# Fitting a helical minibinder to ribosomal protein L26

Our target was eukaryotic 60S ribosomal protein L26: MKLNKFVSSSRRKSRKRHFTAPSHIRRRLMSTPLSKELRQKYNVKSMPIRKDDEVQVVRGHYKGQQVGKVVQCYRKKWVVYIERIQREKANGASVYVGIHPSKCVIVKLKIDKDRKNILERRSKGRLAALGKDKGKYSEESTAMETS

Our starting point was a minibinder of 94 residues: SEEDERIVDALAAFFLRAMRAGITSAAALRAHFQEEVHEIRRRLGPEIPLEKLQPFGEIFLEMIAANEKQGALPLAIELLENILEDRAGREASQ

Let's begin with the site. The target offered a hydrophobic patch, made of Ile25, Leu29 and Trp78, among basic residues such as Arg26, Arg28, Arg121 and Arg122. The binder laid helix 3 across that patch, while helix 4 ran from the target's Pro33 toward Arg121 and Arg122, and helix 1 touched the edge.

The structures and binding changes I'll describe were all computed predictions, with nothing measured at the bench. Each mutant was compared with the best design up to that point, which I'll call the parent sequence.

## Helix 3 along the hydrophobic patch

We start with P55E. The binder's Pro55 sat in helix 3, against the target's Phe19. This mutant ranked higher and became the parent sequence. The glutamate found no lasting partner, although the binder's Ile59 gained contact with target Trp78 and its Val8 lost contact with target Ile25. Proline lacks the backbone hydrogen bond donor that helices use, so the benefit may have come from removing it.

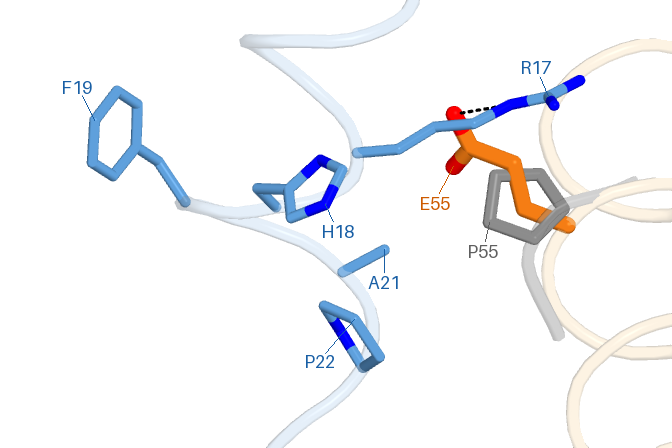
P55E near target His18, Phe19 and Pro22, with the old side chain in gray, the new one in orange and target residues in blue. Dashes in these pictures mark polar contacts in a single prediction; the text follows the consensus of the predictions, so the two can differ.

Further along the helix, E62D shortened a glutamate that formed a salt bridge with the target's Arg26 and leaned on its Trp78. The mutation was predicted to weaken binding and was dropped. Aspartate kept both interactions, so the contacts alone didn't explain this. Perhaps the shorter side chain reached them with poorer geometry.

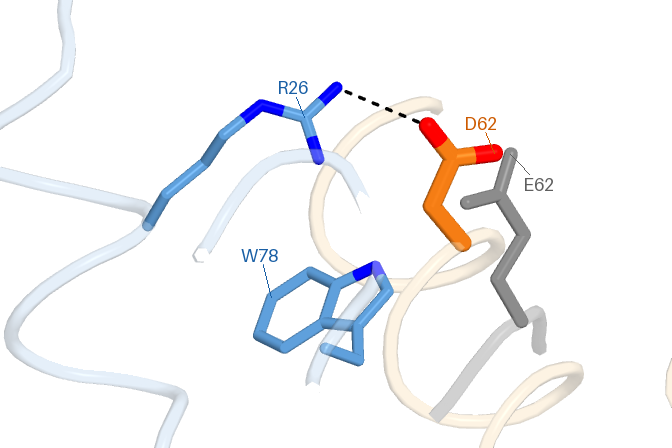
E62D beside target Arg26 and Trp78.

## The surface around target Pro33 and Ser102

In helix 4, L75H replaced a leucine resting on the target's Pro33 and Ser102. The ranking hardly moved, and the parent sequence stayed. Histidine kept those contacts and added a hydrogen bond to the backbone of target Ser31. Meanwhile, binder Gln70 settled against target Lys103, and binder Leu79 lost touch with target Leu29. The gains and the loss may have cancelled.

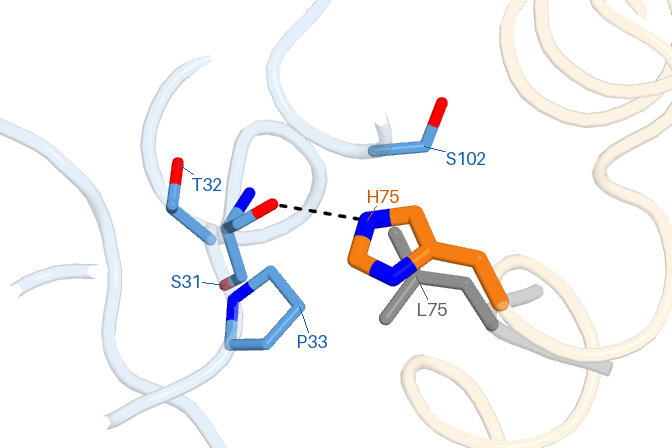
L75H among target Ser31, Thr32, Pro33 and Ser102.

Next came E51I/N67I/L75V/S93D. On the binder, Glu51 had no regular partner, Asn67 grazed target His100 and Ser102, Leu75 lay on target Pro33 and Ser102, and Ser93 hydrogen-bonded to target Lys124. The combination ranked lower and was set aside. Its contacts looked reasonable: Val75 kept the leucine's neighbors, Ile67 still brushed target His100, and Asp93 formed a salt bridge with target Lys124. Ile51 remained off the interface. No obvious loss accounted for the result, and we can't blame any one mutation.

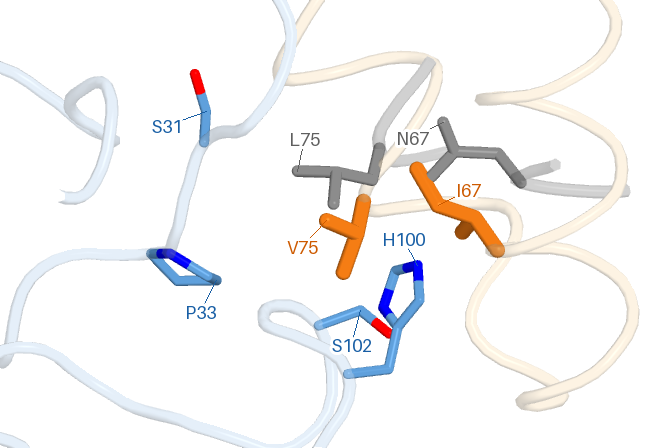
L75V and N67I with target Ser31, Pro33, His100 and Ser102.

## The rim of the interface

Near the end of helix 4, R90E reversed a charge. The binder's Arg90 lay against target Arg121, close to the positive charges of both that residue and target Arg28. Predicted binding weakened, so arginine stayed. Glu90 still touched target Arg121, but the binder's Asp86 lost its packing and its salt bridge with that residue. Relieving an apparent repulsion seems to have cost a useful interaction one turn away.

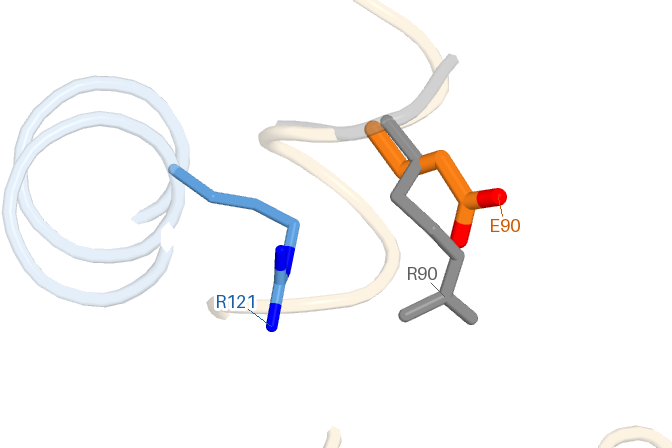
R90E next to target Arg121.

Back in helix 3, E55Q removed the charge from a glutamate that had no consistent contact with the target. This mutant ranked about level with the parent sequence, which kept Glu55. Glutamine only skimmed target Arg17. That supported the idea that losing proline had mattered more than gaining a negative charge.

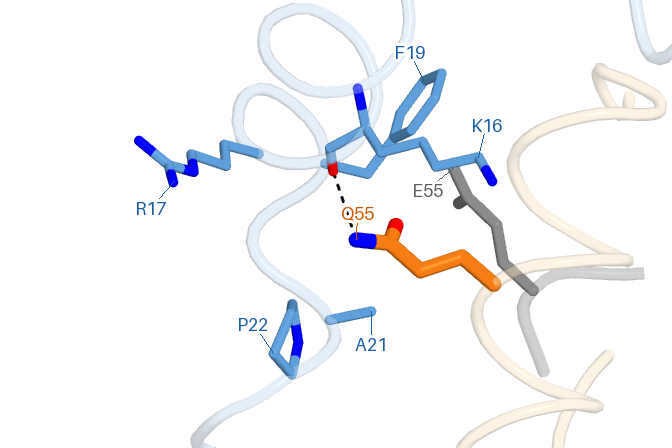
E55Q near target Arg17, Phe19 and Pro22.

## The polar side chains of helix 3

Q70N shortened a binder glutamine that rested on target His100 and hydrogen-bonded to the target's Lys103 and Arg59 backbone. Predicted binding was essentially unchanged, and the mutation wasn't kept. Asparagine held only the contact with His100. Those hydrogen bonds apparently contributed little, as often happens where water can take their place.

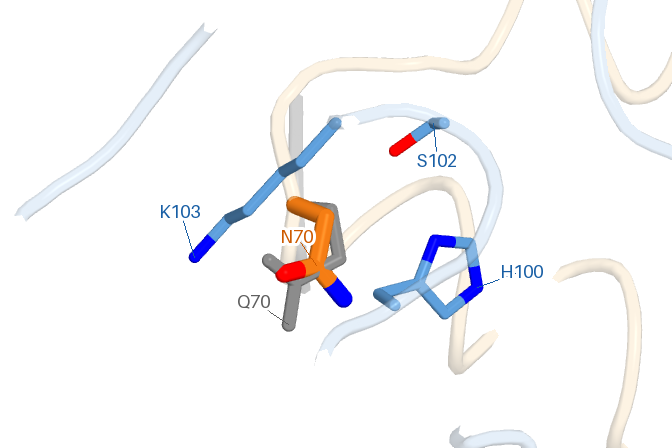
Q70N with target His100, Ser102 and Lys103.

One turn earlier, N67S trimmed an asparagine in light contact with target His100 and Ser102. The two designs ranked much alike, so Asn67 remained. Serine just reached His100, suggesting that this position carried little of the interface with either side chain.

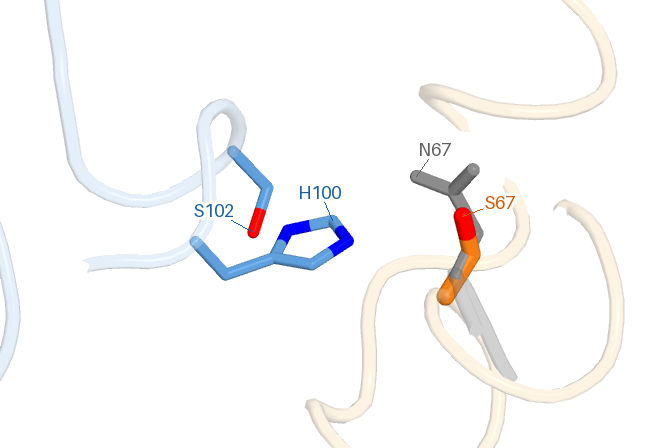
N67S near target His100 and Ser102.

With E62Q, the binder glutamate that engaged target Arg26 and Trp78 kept its length and gave up its charge. The mutant ranked lower and was discarded. Glutamine still lay against Trp78, but the salt bridge to Arg26 became a hydrogen bond. Taken with the aspartate result, this suggested that the position needed both charge and reach.

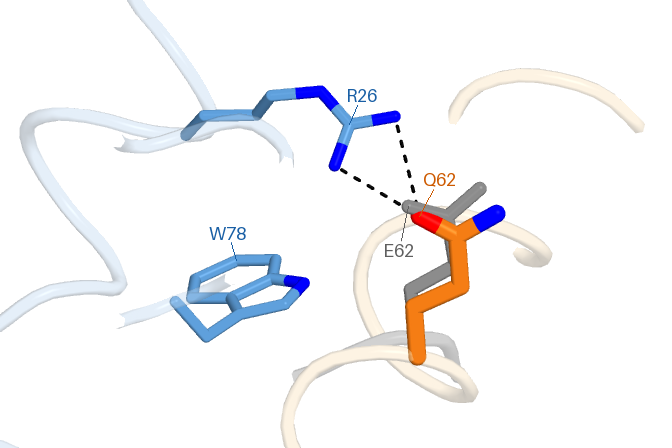
E62Q beside target Arg26 and Trp78.

## Helix 4 and its partners

R90K put another positive residue in place of the binder arginine that lay against target Arg121. It was predicted to weaken binding, and the parent sequence stood. Lysine made no stable contact with the target, and binder Asp86 lost its packing against Arg121. Positive charge alone was apparently no substitute for arginine.

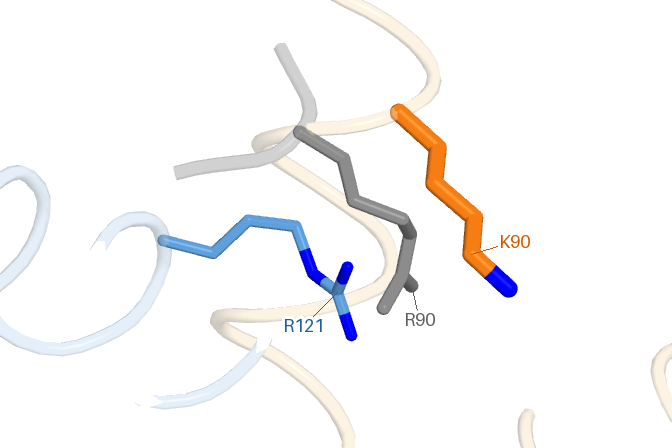
R90K next to target Arg121.

What about a neutral residue? R90Q exchanged that same arginine, the neighbor of target Arg121 and Arg28, for an amide. This ranked lower too and was dropped. Glutamine touched Arg121, but the binder shifted on the target, and its Asp86 again lost packing there. Negative, positive and neutral replacements all shared that loss. My inference is that arginine's flat guanidinium group helped hold target Arg121 against binder Asp86.

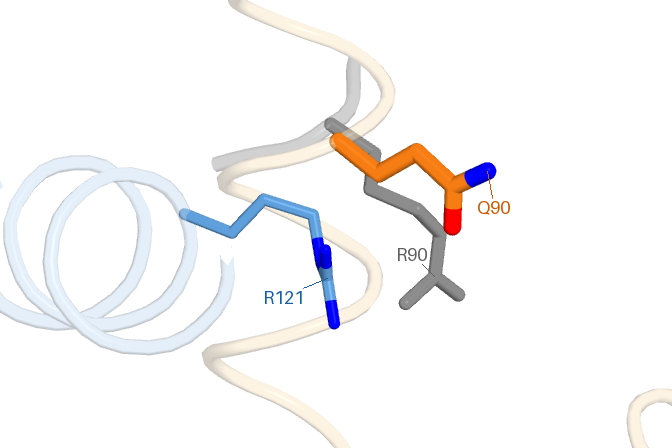
R90Q next to target Arg121.

Then came Q70H/L75H/E78N/R87K. The binder's Gln70 had engaged target Arg59, His100 and Lys103, and its Leu75 had covered target Pro33 and Ser102. Its Glu78 lay along target Lys45, while its Arg87 had no persistent partner. Together, these mutations were predicted to strengthen binding, and all were carried into the parent sequence.

His70 now rested against target His100 and Lys103, and His75 kept the leucine's contacts. Asn78 stayed beside target Lys45 and added a hydrogen bond to target Ser46, while Lys87 remained free. The new hydrogen bond could have helped, but Asn78 was never tested alone. Only L75H had been, with no clear effect, so the credit belonged to the set.

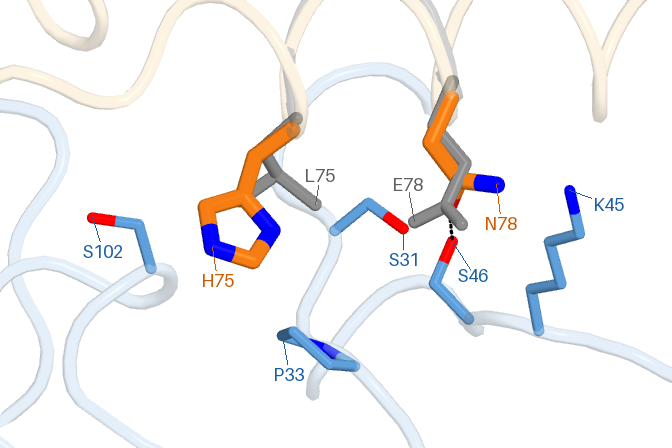
L75H and E78N with target Ser31, Pro33, Lys45, Ser46 and Ser102.

D86T replaced the binder aspartate that nestled against target Arg121 and Arg122 and formed salt bridges with them. The mutant fell in the ranking, and Asp86 was retained. Threonine made only glancing contact with Arg122, and several contacts elsewhere rearranged. A neutral, branched side chain probably couldn't satisfy this cluster of positive charges as a carboxylate did.

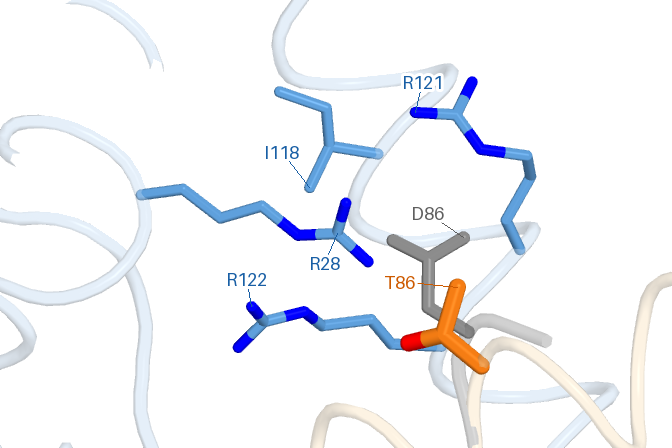
D86T among target Arg28, Ile118, Arg121 and Arg122.

L79I moved a branch point in the binder side chain that sat on target Leu29 and Ser31. It ranked higher, giving us a new parent sequence. Isoleucine touched the same residues, and the differences appeared elsewhere. The binder's Asn82 traded a hydrogen bond to the backbone of target Ser46 for one to target Arg122, its Glu85 gained a salt bridge with Arg122, and its Glu55 reached target Pro22. The altered shape may have seated helix 4 more favorably.

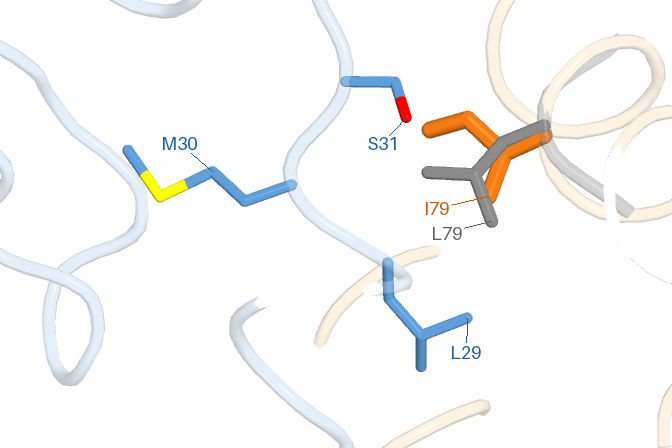
L79I against target Leu29, Met30 and Ser31.

## The face around target Ile25

V8E/F60W/E62R/A92E spanned three helices. The binder's Val8 had touched target Ile25, its Phe60 target Leu29, and its Glu62 target Arg26 and Trp78, while its Ala92 had no settled contact. This mutant ranked far lower and was not kept.

Glu8 gained a salt bridge with target Arg28, Trp60 covered target Ile25 and Leu29, and Glu92 touched target Ala128. Arg62, however, lost the glutamate's hold on the target. Given the earlier results at that position, a positive charge facing target Arg26 was a likely contributor, though this mutant didn't isolate it.

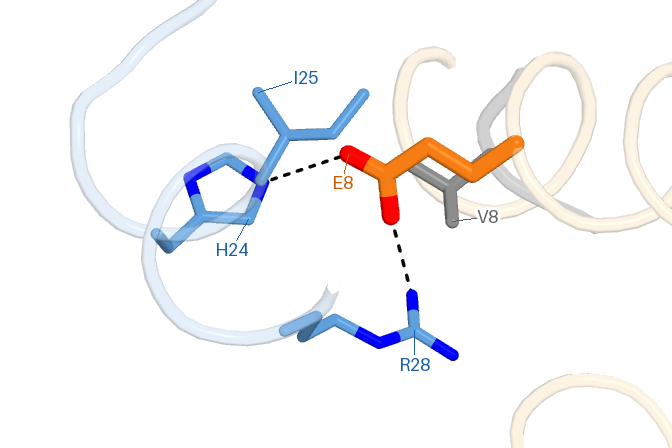
V8E near target His24, Ile25 and Arg28.

## The whole interface

The best design carried P55E/Q70H/L75H/E78N/L79I/R87K. It ranked far higher than the start, and its interface was predicted with confidence.

Here is its sequence: SEEDERIVDALAAFFLRAMRAGITSAAALRAHFQEEVHEIRRRLGPEIPLEKLQEFGEIFLEMIAANEKHGALPHAINILENILEDKAGREASQ

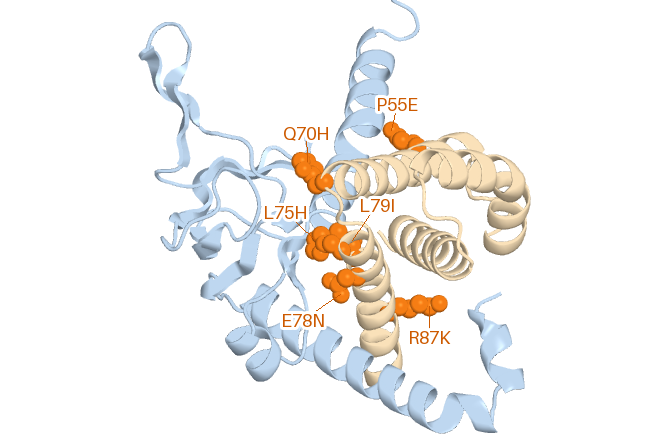
The final complex, with the target in pale blue, the binder in pale orange and side chains that differ from the start as orange spheres.

So what did this target want from a binder? In the favored model, the binder's nonpolar Phe56, Ile59, Phe60, Met63 and Ala66 covered target Ile25, Leu29 and Trp78, although none was tested alone. Beside them, isoleucine was preferred to leucine at binder position 79.

Around that core, the predictions favored acidic side chains that met the target's arginines: a full-length glutamate at binder position 62 for Arg26, and aspartate at 86 for the cluster around Arg121. They also favored the binder's Arg90, despite its positive neighbors, and its His70, His75, Asn78 and Lys87 as a group. Binder positions 67 and 70 tolerated smaller polar residues.

The things to avoid, by these predictions, were proline at binder position 55, a shorter or uncharged side chain at 62 and probably a positive one, loss of the acid at 86, and replacing Arg90 on the strength of charge alone.